# Side-chain swaps in a nanobody against a caspase b-like protein

The starting design is a 124-residue nanobody (VHH) set against a largely helical patch of caspase b-like isoform X2 from Osmeridae. All structures and binding effects described here are computational predictions, not measurements.

Target sequence: MATFKLLKILEGLELKELKEFQWHLCQGADSFEAIPRGRMERLDRQDTVDLMVRKWPENAKAVTLEILRKMDQNGLAERLVVQSRA

Starting nanobody, numbered sequentially rather than by an antibody scheme: EVQLVESGGGLVQPGGSLRLSCAASGRTFGVSYMGWYRQAPGKGRELVAGIFIRYRDTGYADSVKGRFTISRDNAKNTLYLQMNSLRPEDTAVYYCAFKLSREAVPPGEKSRYWGQGTLVTVSS

Folding the sequences together gives this model.
């Protein structure tokens, strides 16, 4: 489980950026199914990590990385890649 | 409602140790996450260490890894932070936070609780 590693990444987002991250979770992508918007309402960073890990036990890191890159959060994306190799 | 009370802060010399405690009272069923945060003067609050209960996953900020240890006593609903090899840059007000599972909390009620903070000063 990589729950704390994902939390450290989301702690790097400002509130506005966290809402954009959550919006991407609700849109979905070719690589992951959208999370219903009702599930995302009023979630903080810990809730968001828990939701992702419960939905994608094996892929939460990959989903997070994809969204960060879509948001041009390349510094946080690189940090997530490095954390996973340590 | 959950009430959190931190203790164990104080003045300590560089290289010293302190143990922080965070005692929880009130409704403590359904806790999903426990964490320590700190806020230095003029800075934002930053994550120091945390535990995701469901996954038994613990972790630390890079700046404290190897020096700080988070632990808990399930029976007493108490969270600890053992701080060793303290440095002047560790000076901050330390806060604990408990997070209840969203599933366990009715809509509209808060699920995150903070303590009042305990001051740690590391200085010669």
């Amino acid at each position: 489980m990589a729950t704390f590693k994902l939390l450290k990444i989301l702690e790097g987002l400002e509130l506005k950026e966290l809402k954009e991250f959550q919006w991407h979770l609700c849109q979905g992508a070719d690589s992951f199914e959208a999370i219903p918007r009702g599930r995302m309402e009023r979630l903080d960073r810990q809730d968001t990590v828990d939701l992702m890990v419960r939905k994608w036990p094996e892929n939460a890191k990959a989903v997070t990385l994809e969204i960060l890159r879509k948001m041009d959060q390349n510094g946080l994306a690189e940090r997530l890649v490095v954390q996973s190799r340590a | 409602e959950v009430q959190l009370v931190e203790s164990g802060g104080g003045l300590v010399q560089p290289g010293g140790s302190l143990r922080l405690s965070c005692a929880a009272s009130g409704r403590t069923f359904g806790v999903s996450y426990m964490g320590w945060y700190r806020q230095a003067p003029g800075k934002g609050r930053e994550l120091v260490a945390g535990i995701f209960i469901r996954y038994r996953d613990t972790g630390y900020a890079d700046s404290v890894k190897g020096r700080f240890t988070i632990s808990r006593d399930n029976a007493k609903n108490t969270l600890y932070l053992q701080m060793n090899s303290l440095r002047p840059e560790d000076t901050a007000v330390y806060y604990c936070a408990f997070k209840l599972s969203r599933e366990a909390v009715p809509p509209g009620e808060k699920s995150r609780y903070w303590g009042q903070g305990t001051l740690v000063t590391v200085s010669s």

The binder's CDR2 and nearby framework cover target T3, F4 and L7, while its CDR3 forms salt bridges with target D44, D47 and R54. Every swap is in the binder, and each variant is built on and compared with the incumbent, the best design so far.

## 1. Y33M

Y33, in CDR1, rests against target L7 and Q46. The Y33M variant is predicted to bind more strongly than the start and becomes the incumbent. M33 touches only Q46. Binder Y37 shifts its hydrogen bond from target Q46 to E11, and binder E46 gains a salt bridge with target K8, so the flexible methionine may let the framework settle differently.

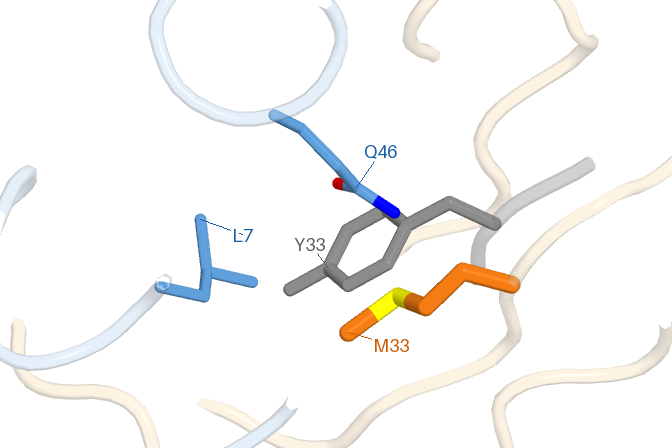
Y33M beside target L7 and Q46, with the old side chain gray, the new one orange and target residues blue. Here and below, any dashes link polar atoms that lie close in one sampled model; the text goes by what most predictions agree on, which may be fewer bonds.

## 2. Y55N/G59M

In CDR2, Y55 leans on target V53 and G59 grazes target F4. Predicted affinity worsens, and the incumbent stays. The variant has no reliable placement on the target. Lost aromatic surface or crowding near F4 could each be responsible.

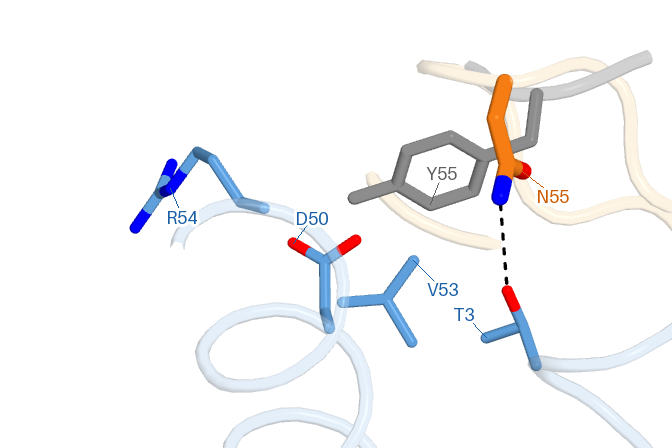
Y55N with target T3, D50, V53 and R54.

## 3. D57I

D57, in CDR2, touches target M1 and hydrogen-bonds to its backbone. The swap sharply decreases computed affinity and is discarded. No dependable binding mode emerges; a branched hydrophobic side chain may fit poorly beside the target's exposed N-terminal backbone.

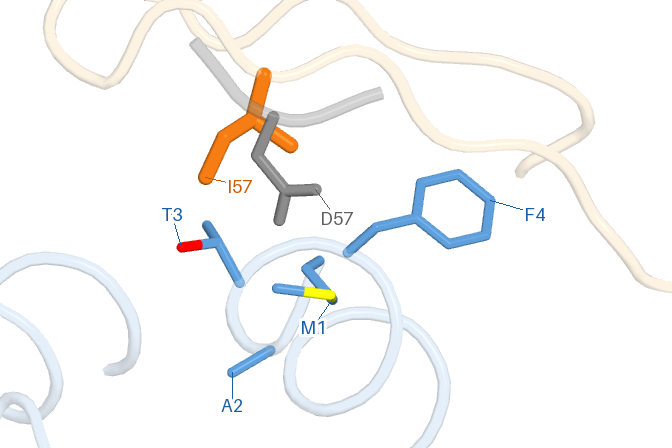
D57I with target M1, A2, T3 and F4.

## 4. Y55H/S111D

Y55 contacts target V53, and S111 in CDR3 brushes target D44. With both swaps in place, modelled binding is about the same, and neither is kept. H55 reaches target T3, D50, V53 and R54, hydrogen-bonding to D50. D111, however, puts negative charge near target D44 and D47, so gains and costs may cancel.

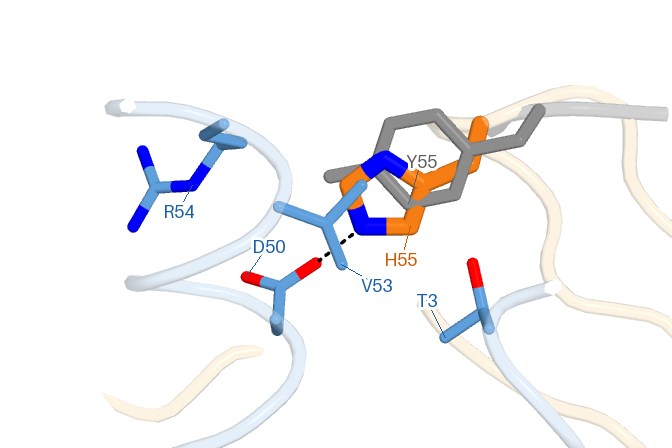
Y55H with target T3, D50, V53 and R54.

## 5. K99R/R112L

In CDR3, K99 forms salt bridges with target D44 and D47 and touches Q46, to which binder R112 hydrogen-bonds. This variant is expected to bind far more weakly than the incumbent and is dropped. Its position on the target is uncertain. Arginine preserves the charge at 99 but changes its shape, and leucine removes a charge; their effects cannot be separated here.

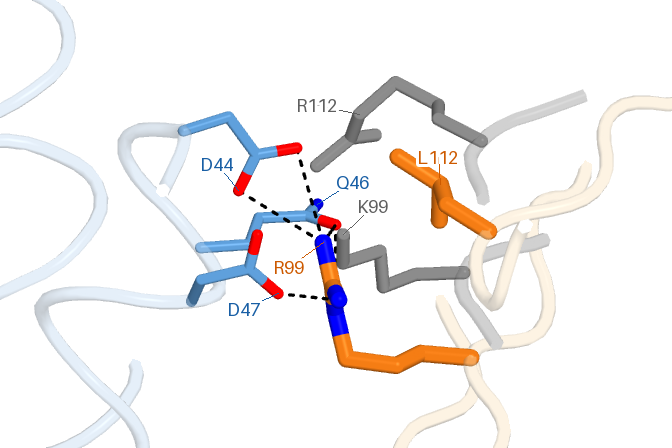
K99R/R112L with target D44, Q46 and D47.

## 6. R54W/Y55S

Binder R54, in CDR2, lies against the like-charged target R54, and Y55 against target V53. Predicted affinity is maintained, leaving the incumbent in place. W54 still contacts the target arginine, and S55 hydrogen-bonds to target T3. Relief of repulsion may offset the smaller surface at 55.

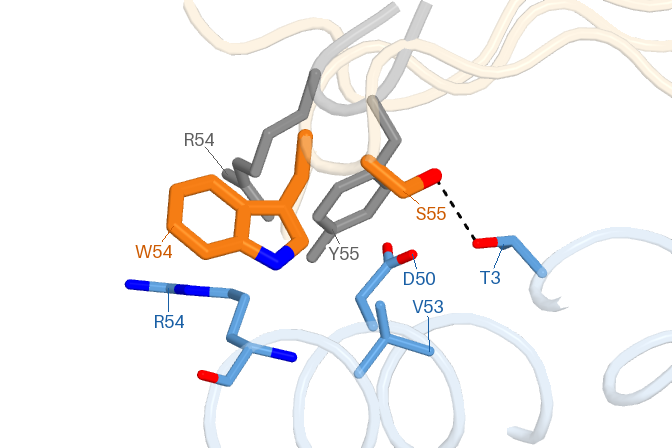
R54W/Y55S with target T3, D50, V53 and R54.

## 7. M33F/R112Q

M33 touches target Q46, and R112 hydrogen-bonds to it. Together the swaps greatly decrease computed affinity and are discarded. The complex cannot be modelled with confidence. Both alter the surroundings of Q46, but neither can be blamed alone.

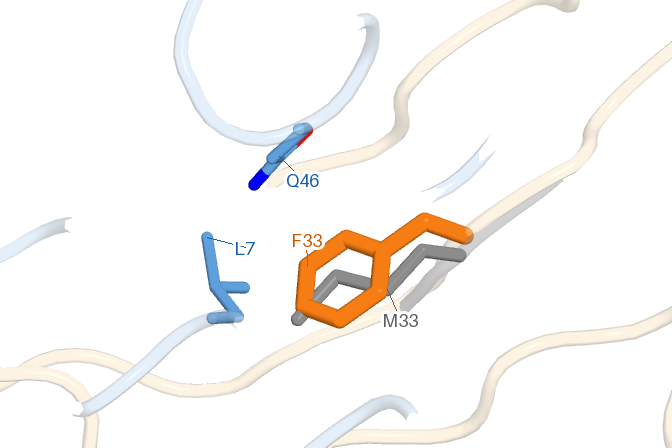
M33F with target L7 and Q46.

## 8. F52A/Y55N

F52, in CDR2, covers target T3, F4 and L7, while Y55 meets target V53. With these swaps, the binder is predicted to bind about as well, and the incumbent stays. A52 retains T3 and F4, N55 hydrogen-bonds to T3, and the framework loses its links to target E11 and K8. New contacts, including binder M33 with target D50, may compensate. Since N55 is tolerated here, suspicion in variant 2 shifts toward G59M.

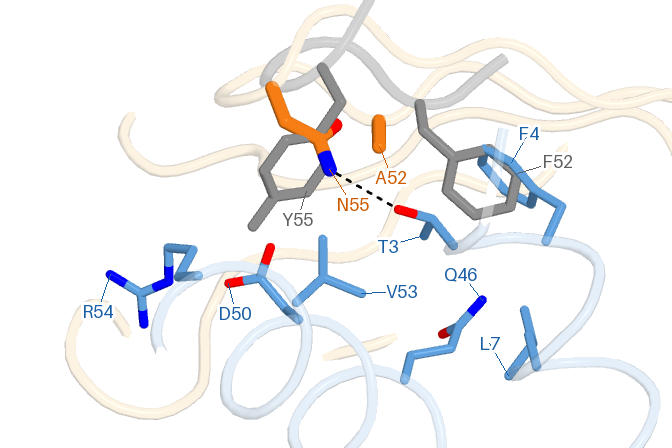
F52A/Y55N with target T3, F4, L7, Q46, D50, V53 and R54.

## 9. D57G

D57 hydrogen-bonds to the backbone of target M1. The D57G variant is expected to bind on par with the incumbent and is not adopted. Glycine only skims M1, which binder F52 now touches. The aspartate thus seems dispensable, suggesting that isoleucine's bulk or branching caused the loss in variant 3.

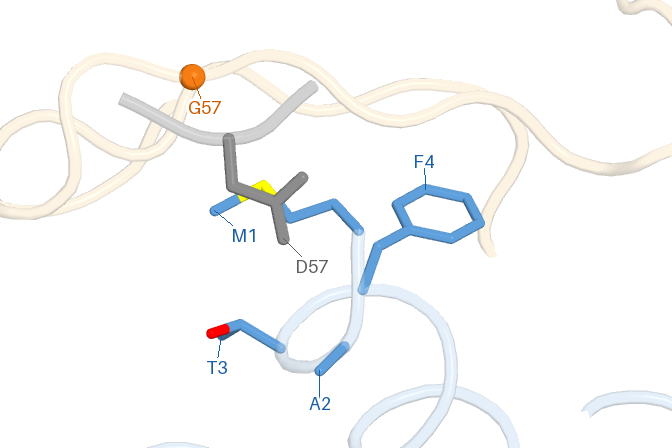
D57G with target M1, A2, T3 and F4.

## 10. K99H/E103Q

In CDR3, K99 pairs with target D44 and D47, and E103 with target R54. Predicted affinity worsens, so neither swap is kept. H99 hydrogen-bonds to D44 and touches Q46, while Q103 makes no lasting contact. The lost salt bridges probably explain the decline, though each swap's share is unknown.

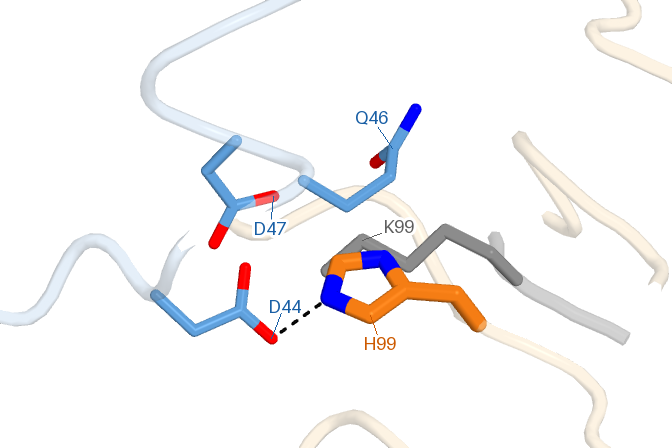
K99H with target D44, Q46 and D47.

## 11. G50A/R112L

G50, in CDR2, has only marginal contact with target F4, and R112 hydrogen-bonds to target Q46. The pair increases computed affinity and joins Y33M in the new incumbent. A50 sets its methyl against F4, plausibly filling a small gap. L112 rests against Q46, which regains its hydrogen bond with binder Y37 but loses binder M33. Neither swap earns the credit alone, although the tolerance of L112 points toward K99R in variant 5.

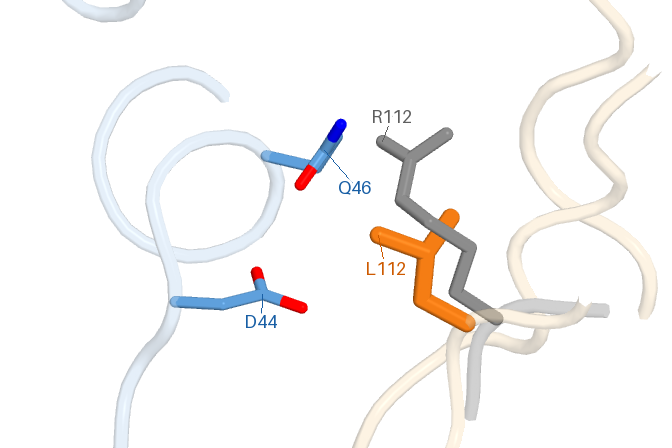
R112L with target D44 and Q46.

## 12. Y55D

In this incumbent, Y55 contacts target T3, V53 and R54 and hydrogen-bonds to target D50. With Y55D in place, modelled binding is weaker, and tyrosine stays. D55 touches target M1 and hydrogen-bonds to T3, leaving V53 and R54. As small neutral residues were tolerated in combination, negative charge near D50 may add to the cost of lost surface.

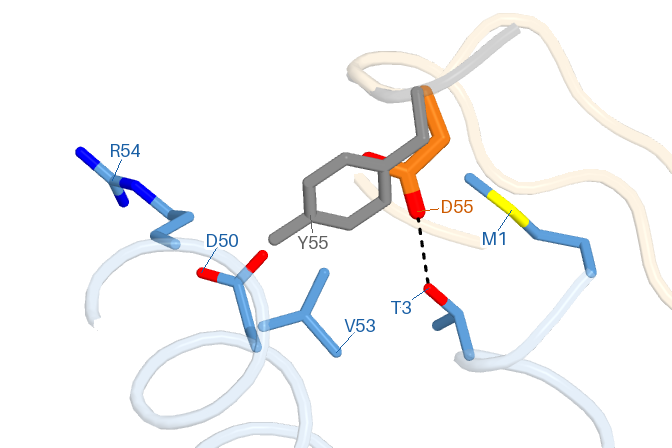
Y55D with target M1, T3, D50, V53 and R54.

## 13. K99Y/P107Q

K99 bridges target D44 and D47, whereas P107, also in CDR3, has no persistent target contact. The variant is expected to bind far more weakly and is dropped. Y99 touches target Q46 and hydrogen-bonds to D47, but cannot form salt bridges, and binder Y55 loses part of its hold. The missing charge is a likely cause, though replacing proline could also loosen the loop.

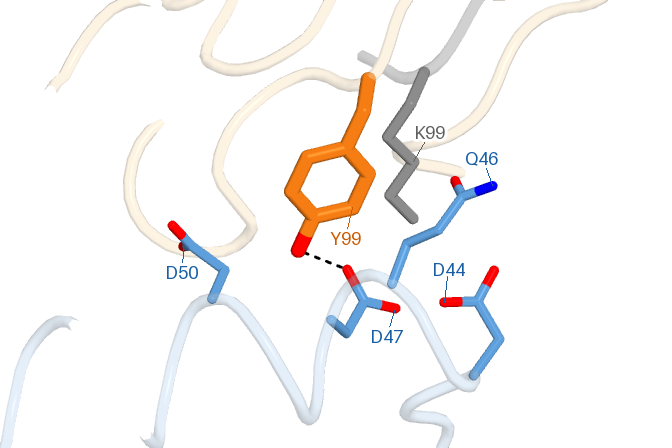
K99Y with target D44, Q46, D47 and D50.

## 14. G59A

G59 makes glancing contact with target F4. Predicted affinity worsens sharply, and glycine stays. As with methionine here, no convincing placement is found. Even a methyl may crowd F4, or the backbone may need a conformation that favors glycine.

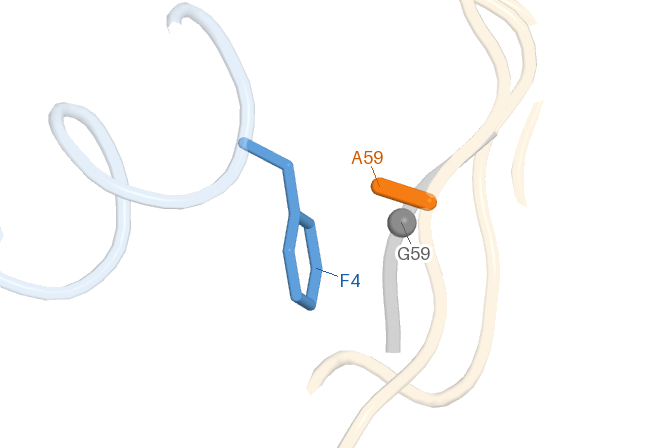
G59A with target F4.

## 15. F52I

F52 spans target T3, F4 and L7. The swap greatly decreases computed affinity and is discarded. I52 loses L7, while binder Y55 loses target R54 and binder L112 loses target Q46. Alanine also gave up L7 without a net penalty, albeit with Y55N and an earlier incumbent, so that contact alone does not explain the drop. Isoleucine's branched shape may matter.

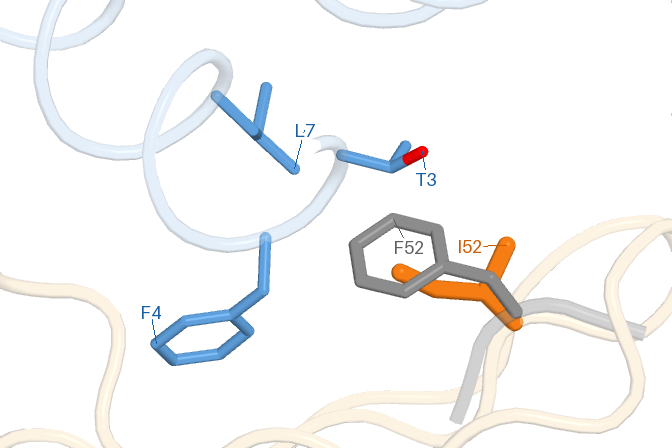
F52I with target T3, F4 and L7.

## 16. Y55L

Y55 lies against target T3, V53 and R54 and hydrogen-bonds to target D50. With Y55L in place, the binder is predicted to bind better and becomes the incumbent. L55 keeps T3, V53 and R54 without the hydrogen bonds, and binder D57 gains one to T3. Leucine may fit the nonpolar parts of these side chains more snugly.

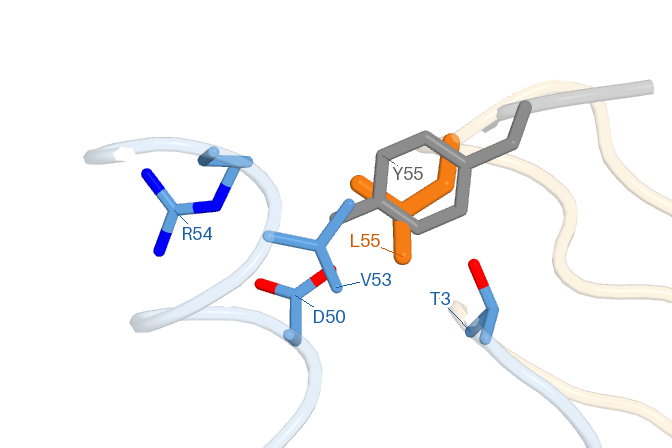
Y55L with target T3, D50, V53 and R54.

## What the target wants from a binder

The best design carries Y33M/G50A/Y55L/R112L. It has a confidently modelled interface and is predicted to bind far better than the start.

Final sequence: EVQLVESGGGLVQPGGSLRLSCAASGRTFGVSMMGWYRQAPGKGRELVAAIFIRLRDTGYADSVKGRFTISRDNAKNTLYLQMNSLRPEDTAVYYCAFKLSREAVPPGEKSLYWGQGTLVTVSS

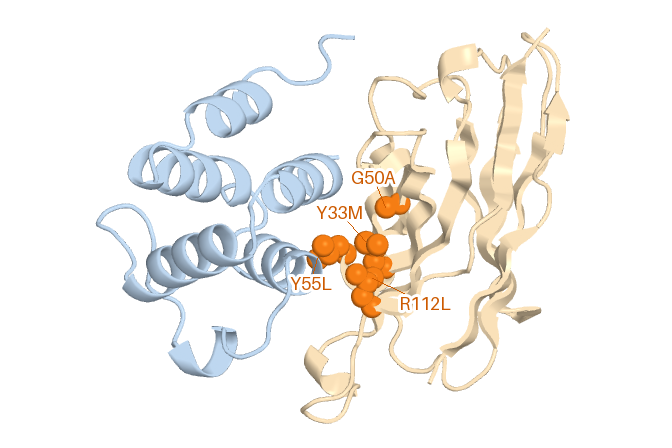
The final complex, with the target pale blue, the binder pale orange and side chains that differ from the start as orange spheres.

The predictions favor closely fitted nonpolar side chains over target T3, F4, L7 and V53, supplied by binder L47, A50, F52 and L55. Around this patch they favor complementary polar groups: binder K99 between target D44 and D47, binder E46 at target K8, binder Y37 at target E11, and binder R54 at target D50. Methionine is favored over tyrosine at binder position 33, perhaps indirectly, since neither M33 nor L112 holds a steady contact in the final model.

The predictions argue against enlarging binder G59, placing isoleucine at 52 or 57, and placing aspartate at 55. They also favor keeping K99: every variant replacing it fares worse, even with arginine, although each carries a second swap.